# A minibinder against a Bacillaceae C40 family peptidase

The starting design is a helical minibinder of 93 residues that lies against a C40 family peptidase from Bacillaceae, mainly through its third helix. The target sequence may cover just one domain of the protein. Nothing here is measured in a lab: the structures are predicted, and each effect is called from the model's assessment of the interface.

Target: MKVSNTAVSSQTPATNSSKLDALIAEAKKYIGVPYKWGGSTPAAFDCSGYLNYVYNNVGISIPRTVSTIWDATKPVSTPKVGDIVFFNTSSGPSHAGIYLGDNQFIHSGSSTGVTISDMSLSYWKTRYLGVRTAL

Starting binder: SRKRRILRQLRRVRRAARGFPRQILRTVDFAIDAAEKVEEIPEQYAKAILQILGDIGEKLARLHGYSPRQKRLLRREIAIAKRNVRRLLRELQ

Backbone model:
């Protein structure tokens, strides 16, 4: 079933809250899916393929790569649930996940697959670049 | 101990990484330091170590100008380290 884009103004908080709930639920469906470079389906995901797939399934189009998602999203100062947190794991914005609150984010990690990780840990904290919204 | 086994494997990865770009060595050292700082490796640290090993593997796949033997040795040590860390993760979950 295809989720229809409504003609109703997107200014209503309930519409944004419902889309946010759907996003988080969709993201969590894939915990345990393995990582594969270039993967963009539930058979296997790379980090941005996971994000692209999850957001698209709730009606939010974002680009395919970490750097293009960065360019297409808007910076925010403090992470909110549903925002995208970015990390420099190689060169520039090179890893990303969906913020879940309490310093947790969900992502397709390169050997863990889709998992929830703690961004207060030194590895993530020292690589943290910021948070941006696609919502 | 599980910590000592993990550290031994990470140090083997570091030895195999000699001669590769500094970024790879620094990334391995980050994993070693994280594991050394704790008495037992918690689940979130084990996840971070797996991420590090995966990132090194991806960087290695894209490197050119290095011998196939050098790359195979490092790739092999990474695979062994990942297996040990995944075993630890299963035990912690």
């Amino acid at each position: 079933m295809k989720v229809s884009n409504t003609a109703v103004s997107s200014q209503t908080p309930a519409t944004n809250s419902s889309k946010l709930d759907a996003l988080i639920a969709e993201a969590k469906k894939y915990i345990g899916v393995p990582y594969k470079w270039g993967g963009s389906t539930p058979a296997a995901f790379d980090c941005s393929g996971y994000l692209n797939y999850v957001y698209n399934n709730v009606g939010i189009s974002i680009p395919r790569t970490v750097s293009t998602i960065w360019d297409a999203t808007k910076p925010v100062s403090t992470p909110k649930v549903g925002d995208i947190v970015f990390f420099n794991t190689s060169s520039g914005p090179s890893h990303a996940g969906i913020y879940l609150g309490d310093n947790q984010f969900i992502h397709s990690g390169s050997s863990t697959g889709v998992t929830i990780s703690d961004m207060s840990l030194s590895y993530w904290k020292t690589r943290y670049l910021g948070v941006r919204t696609a919502l | 101990s599980r910590k000592r086994r993990i550290l031994r494997q990470l140090r083997r990865v570091r030895r195999a990484a000699r001669g590769f770009p500094r970024q790879i060595l620094r990334t391995v050292d980050f994993a070693i330091d994280a594991a050394e700082k704790v008495e037992e490796i918690p689940e979130q640290y084990a996840k971070a170590i797996l991420q590090i090993l995966g990132d090194i593997g991806e960087k290695l796949a894209r490197l050119h100008g290095y011998s196939p033997r050098q790359k195979r040795l490092l790739r092999r040590e990474i695979a062994i380290a990942k297996r040990n860390v995944r075993r630890l993760l299963r035990e912690l979950q």

At one end of binder helix 3, Gln44 and Lys47 hydrogen-bond to a target strand running from Thr115 to Asp118, and Tyr45 rests on the target's Leu121. In the middle, Leu50, Gln51 and Asp55 meet the target loop from Ser110 to Thr112, while Gln51, Ile52 and Asp55 touch Tyr123 in a target helix. Farther along, Glu58 reaches the target's Tyr35 and Trp37, and Lys59 reaches Thr89 and Ser90.

From binder helix 2, Phe30 leans on the target's Tyr123, Thr126 and Arg127, and Gln23 bonds to the backbone of Ser90. From helix 4, Lys82 and Arg86 hydrogen-bond to the target's Ser111.

Each step makes one swap in the binder and is compared with the running best.

## Thr27→Asp

Computed binding goes up with Thr27→Asp. The threonine, in binder helix 2, has no lasting contact with the target, whereas the aspartate forms a salt bridge with the target's Arg127. The gain probably comes from placing a negative charge within reach of that arginine, beside the patch Phe30 already occupies. This design becomes the running best.

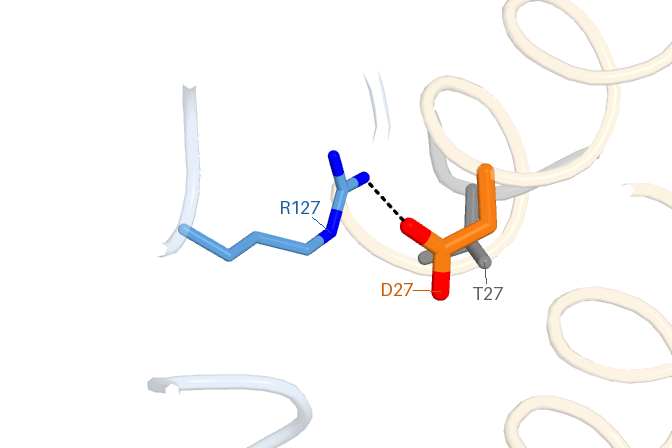
Thr27→Asp beside Arg127, with the old side chain in gray, the new one in orange and target residues in blue. Throughout, dashed lines are the polar contacts of just the one model drawn; the description keeps to bonds found in a majority of the models.

## Glu58→Trp

Glu58→Trp is expected to reduce affinity. On helix 3, the glutamate lies against the target's Tyr35 and hydrogen-bonds to it. Tryptophan gives that up and settles against the target's Trp37 and Ser90, while binder Phe30 picks up a contact with Thr126. The large, rigid ring may be an awkward fit among these target loops despite the new surface it touches. Glu58 stays.

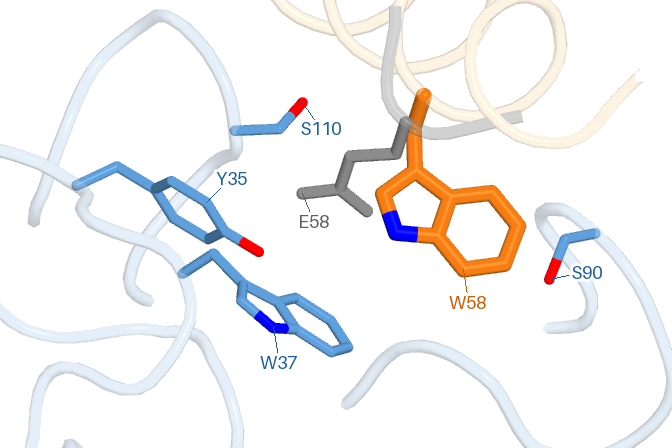
Glu58→Trp with the target's Tyr35, Trp37, Ser90 and Ser110.

## Lys59→Met

With Lys59→Met, computed binding holds about level. The lysine on helix 3 donates a hydrogen bond to the backbone of the target's Thr89 and rests against Ser90. Methionine is similar in length but has no amino group, and it keeps no regular contact with the target. The lysine's contacts therefore seem to contribute little, though with nothing gained the swap is not kept.

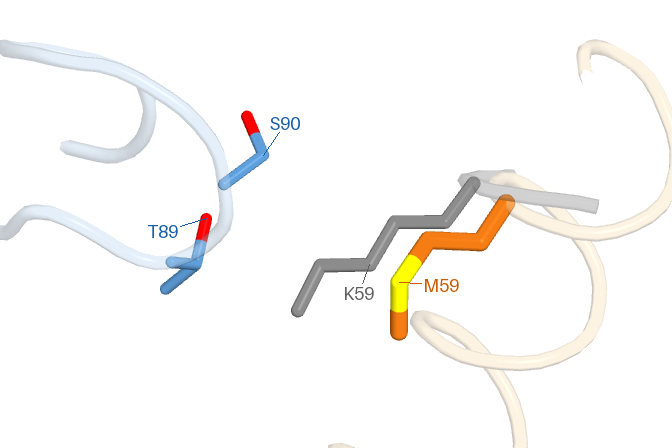
Lys59→Met near the target's Thr89 and Ser90.

## Gln44→Glu

Computed binding goes down sharply with Gln44→Glu. The glutamine on helix 3 hydrogen-bonds to the backbone of the target's Ile116 and Asp118 and lies along Ser117 and Asp118. Glutamate loses all of this and only grazes Leu121.

The two side chains are nearly the same shape, which points to chemistry as the cause. An amide can both donate and accept hydrogen bonds, as pairing with a strand backbone requires, but a carboxylate can only accept. Its charge may also be repelled by Asp118. Gln44 is retained.

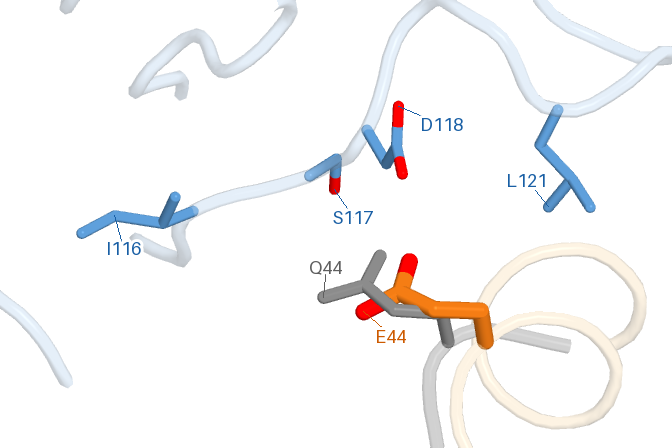
Gln44→Glu with the target's Ile116, Ser117, Asp118 and Leu121.

## Asp55→Asn

Asp55→Asn is expected to reduce affinity. The aspartate, midway along helix 3, hydrogen-bonds to the target's Ser110 and Tyr123, and asparagine keeps only the bond to Tyr123. The loss spreads to its neighbours: binder Gln51 gives up hydrogen bonds to Ser110, and the backbone of Leu50 no longer bonds to Ser111.

A carboxylate is a strong acceptor for hydroxyl groups, and here it plausibly holds the serine loop in register with the binder helix. The running best keeps Asp55.

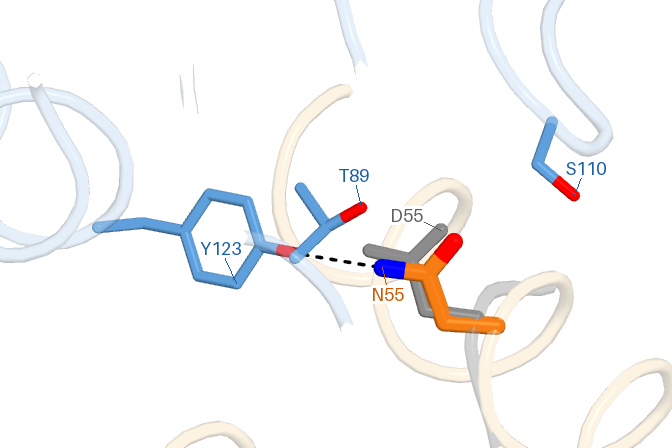
Asp55→Asn with the target's Thr89, Ser110 and Tyr123.

## Tyr45→His

Computed binding goes up when Tyr45→His is made on helix 3. The tyrosine rests against the target's Leu121, which the smaller histidine hardly reaches. Elsewhere, binder Phe30 gains contact with Thr126 and Gln51 loses contact with Tyr123. A smaller ring might let the binder seat a little differently, but the contacts give no clear explanation. His45 joins Asp27 in the running best.

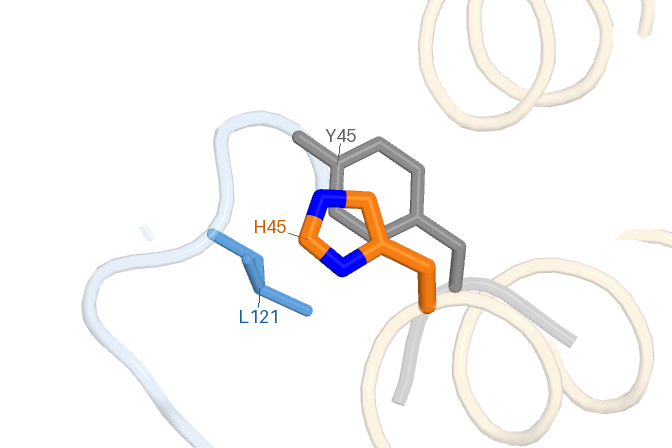
Tyr45→His next to the target's Leu121.

## Asp27→Glu

Asp27→Glu leaves predicted affinity essentially unchanged. Glutamate is longer by a methylene group and makes the same salt bridge with the target's Arg127. Binder Phe30 slips off Thr126 and Arg127, while His45, Lys47 and Ala48 gain contacts with the target's Leu121, Thr112 and Tyr123 respectively. The charge appears to matter more than the length of the chain carrying it. Asp27 remains in place.

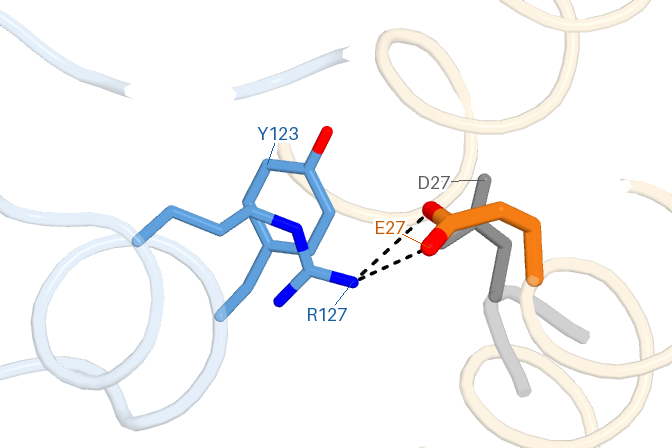
Asp27→Glu with the target's Tyr123 and Arg127.

## Ala48→Leu

Ala48→Leu is expected to enhance affinity. The alanine on helix 3 only brushes the target's Leu121, whereas leucine reaches Leu121, Tyr123 and Trp124 together. These residues offer a hydrophobic patch that a methyl group is too small to cover, and burying it is the likely source of the gain. Binder Leu50 loses its contact with Ser111 along the way. The running best now carries Asp27/His45/Leu48.

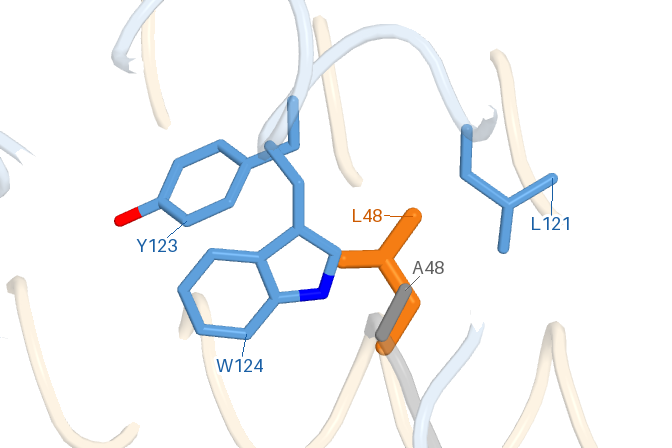
Ala48→Leu with the target's Leu121, Tyr123 and Trp124.

## Glu58→Ile

Computed binding barely moves with Glu58→Ile. Isoleucine cannot make the glutamate's hydrogen bond to the target's Tyr35 and only skims Tyr35 and Ser110. Binder Phe30 also loses touch with Thr126. The bond to Tyr35 thus looks dispensable, which suggests that the earlier tryptophan suffered from its bulk or placement more than from losing that bond. The swap is set aside.

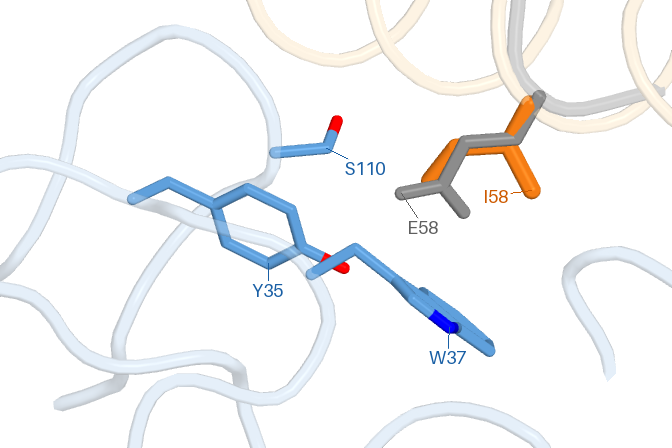
Glu58→Ile with the target's Tyr35, Trp37 and Ser110.

## Lys47→Ile

Lys47→Ile makes little difference to predicted affinity. The lysine on helix 3 lies against the target's Thr115 and hydrogen-bonds both to it and to the backbone of Ile116. Isoleucine makes only glancing contact with Thr112, Thr115, Ile116 and Ser117, while binder Leu50 regains Ser111.

Lys47 and Gln44 bond to the same strand, yet this loss is tolerated, perhaps because a flexible lysine gains little by trading water for protein partners. Lys47 is left as it is.

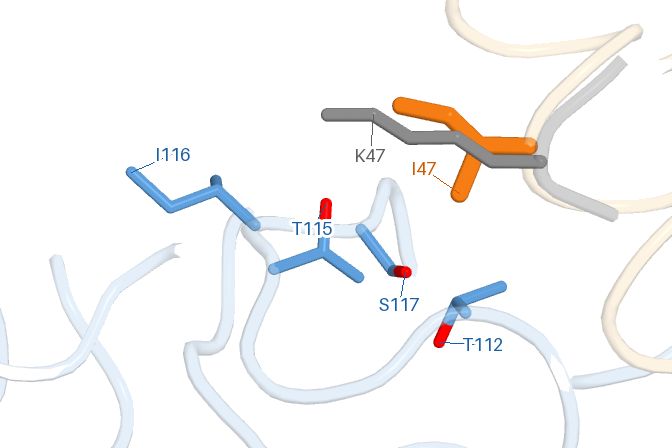
Lys47→Ile with the target's Thr112, Thr115, Ile116 and Ser117.

## Leu50→Gly

With Leu50→Gly, computed binding goes down. The leucine on helix 3 sits against the target's Thr112, and glycine leaves only a faint contact with Ser111. Binder Lys47 now touches Thr112, but Lys82 and Arg86 on helix 4 both lose their hydrogen bonds to Ser111.

A side chain here may help seat the target loop against helices 3 and 4, and glycine also tends to destabilize a helix. Leu50 stays.

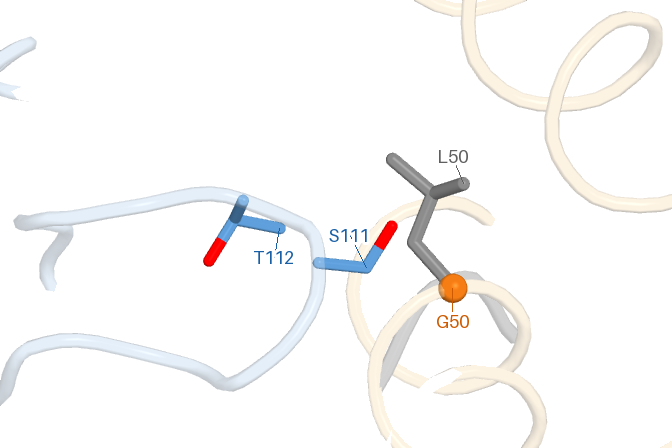
Leu50→Gly beside the target's Ser111 and Thr112.

## Arg62→Ala

Predicted affinity is about the same after Arg62→Ala. Neither residue makes a persistent contact with the target from this far part of helix 3. Removing a long, charged side chain has no clear effect, as fits a position outside the interface. The running best is unchanged.

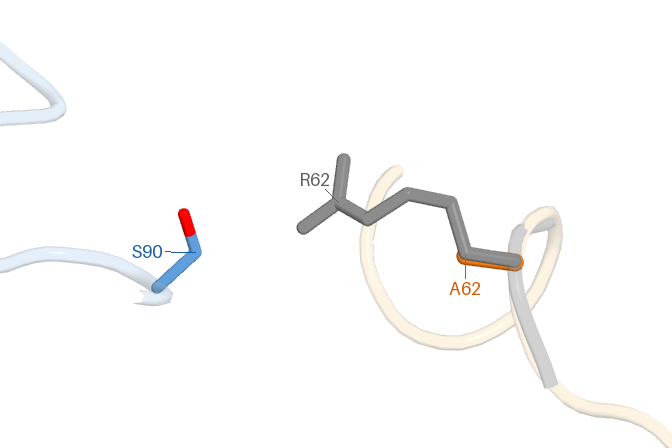
Arg62→Ala with the target's Ser90.

## Asp27→Leu

Asp27→Leu is expected to reduce affinity by a wide margin. The salt bridge with the target's Arg127 disappears, and leucine leans on Tyr123 instead. Other binder contacts go too: Phe30 with Arg127, Leu48 with Trp124, and Lys59 with Ser90.

Aspartate and glutamate both serve here while threonine and leucine do less well, so pairing with the arginine is the most likely explanation. A new hydrophobic contact does not make up for it, and Asp27 is kept.

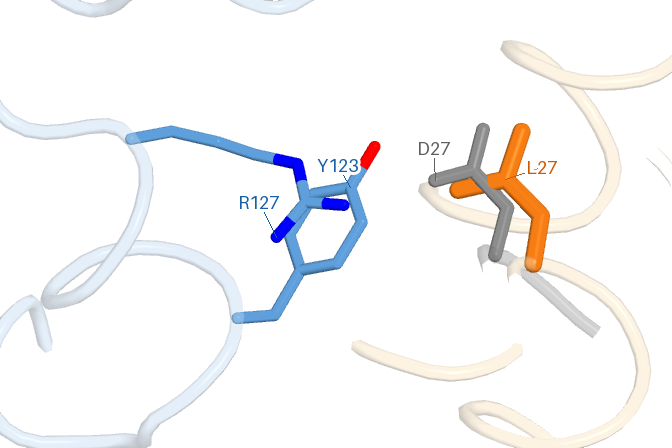
Asp27→Leu with the target's Tyr123 and Arg127.

## Leu50→Val

Computed binding stays roughly where it is with Leu50→Val. Valine keeps the leucine's contact with the target's Thr112 and adds Ser111, against which binder Lys82 now also rests. Together with the glycine result, this suggests that the position needs some side chain to support the loop, and that a modest aliphatic one is enough. Leucine carries forward.

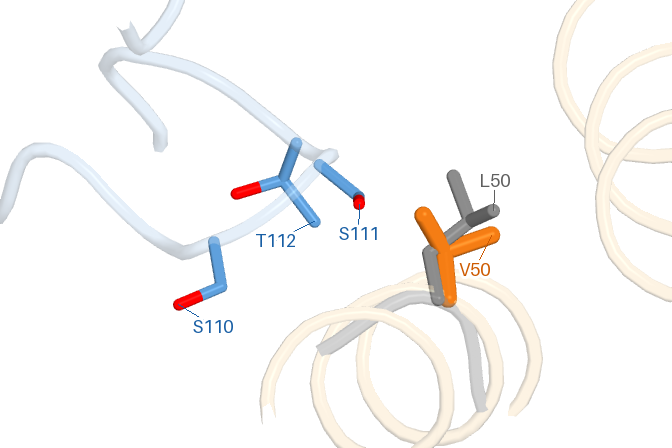
Leu50→Val with the target's Ser110, Ser111 and Thr112.

## Lys59→Arg

Lys59→Arg sends computed binding down. Arginine keeps the positive charge and the hydrogen bond to the backbone of the target's Thr89, but loses the contact with Ser90. Binder Leu50 gains Ser111, and Asp55 gains Thr89.

Methionine also lost Ser90 with no clear penalty, so that loss is unlikely to be the cause. The broad guanidinium group may be harder to accommodate beside this loop, though the contacts do not settle it. Lys59 remains.

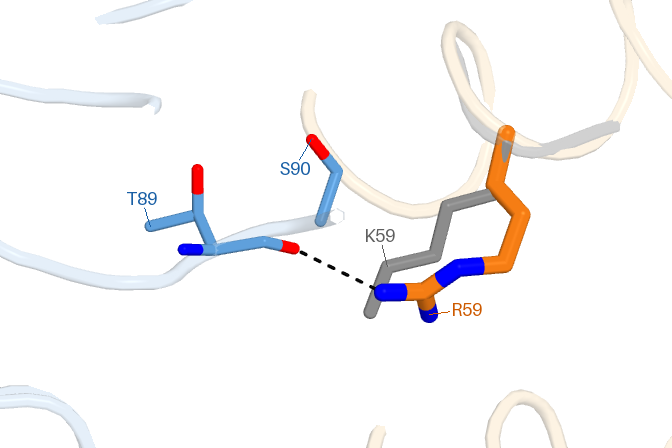
Lys59→Arg near the target's Thr89 and Ser90.

## Leu48→Ile

Leu48→Ile is expected to reduce affinity. Isoleucine touches the same target residues as leucine: Leu121, Tyr123 and Trp124. However, binder Phe30 comes away from Thr126 and Arg127, while Gln44, Lys47 and Leu50 gain contacts with Leu121, Thr112 and Ser111 respectively.

Isoleucine branches closer to the backbone, which may change how helix 3 sits on the patch and draw helix 2 away. Shape seems to count here as well as hydrophobicity, and Leu48 is retained.

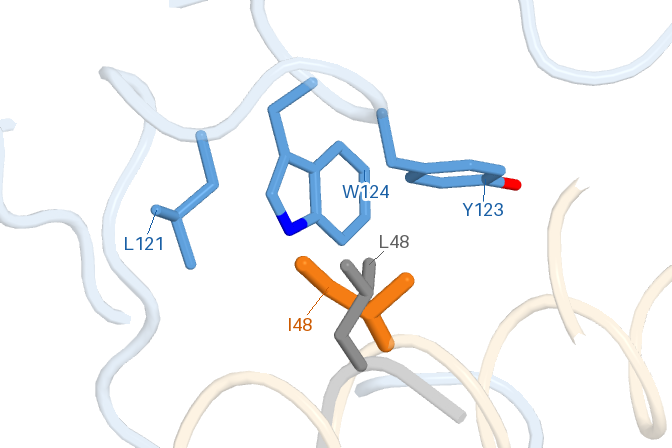
Leu48→Ile with the target's Leu121, Tyr123 and Trp124.

## Glu58→Met

Glu58→Met has no appreciable effect on computed binding. Methionine gives up the hydrogen bond to the target's Tyr35 but still lies against it, and it also touches Ser110. Glutamate, isoleucine and methionine thus fare alike, consistent with a position that accepts varied chemistry at moderate size. The running best keeps Glu58.

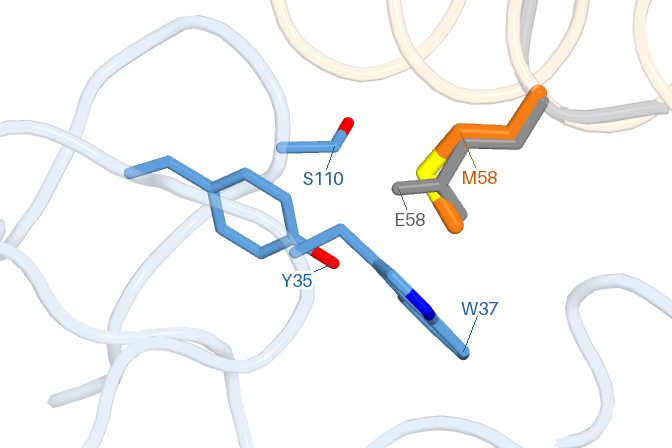
Glu58→Met with the target's Tyr35, Trp37 and Ser110.

## The final design

The best design overall carries Thr27→Asp/Tyr45→His/Ala48→Leu. Its computed binding is far above that of the starting design, and its interface is predicted with confidence.

Final binder: SRKRRILRQLRRVRRAARGFPRQILRDVDFAIDAAEKVEEIPEQHAKLILQILGDIGEKLARLHGYSPRQKRLLRREIAIAKRNVRRLLRELQ

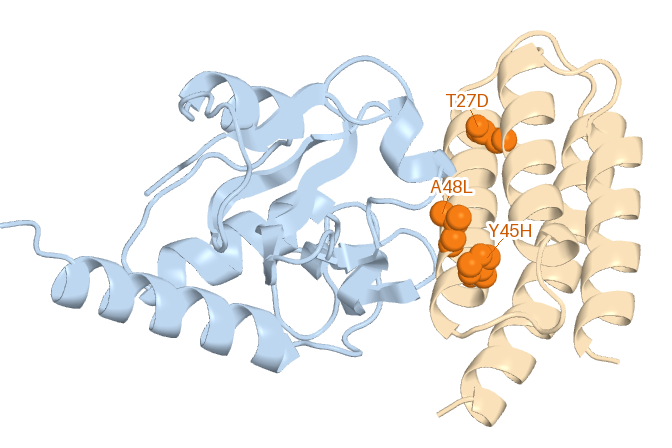
The whole final complex, with the target in pale blue, the binder in pale orange and the side chains that differ from the start as orange spheres.

## What this target wants from a binder

The predictions favor a helix with polar anchors matched to their partners. Binder position 44 does best with a glutamine amide for the backbone of the target's Ile116 and Asp118, and position 55 with an aspartate for Ser110 and Tyr123. From the neighbouring helix, position 27 should offer aspartate or glutamate to Arg127.

Among the packing positions, the predictions favor leucine at 48 over the target's Leu121, Tyr123 and Trp124, and leucine or valine at 50 against Thr112. Histidine is preferred to tyrosine at 45, for reasons that remain unclear. Binder Phe30, Gln51, Ile52, Lys82 and Arg86 also sit in the final interface, but no swap tests them.

Positions 47, 58, 59 and 62 leave more freedom, since each accepts a nonpolar replacement with little predicted change. The swaps to avoid are above all glutamate at 44 and leucine at 27, followed by asparagine at 55, glycine at 50, isoleucine at 48, tryptophan at 58 and arginine at 59.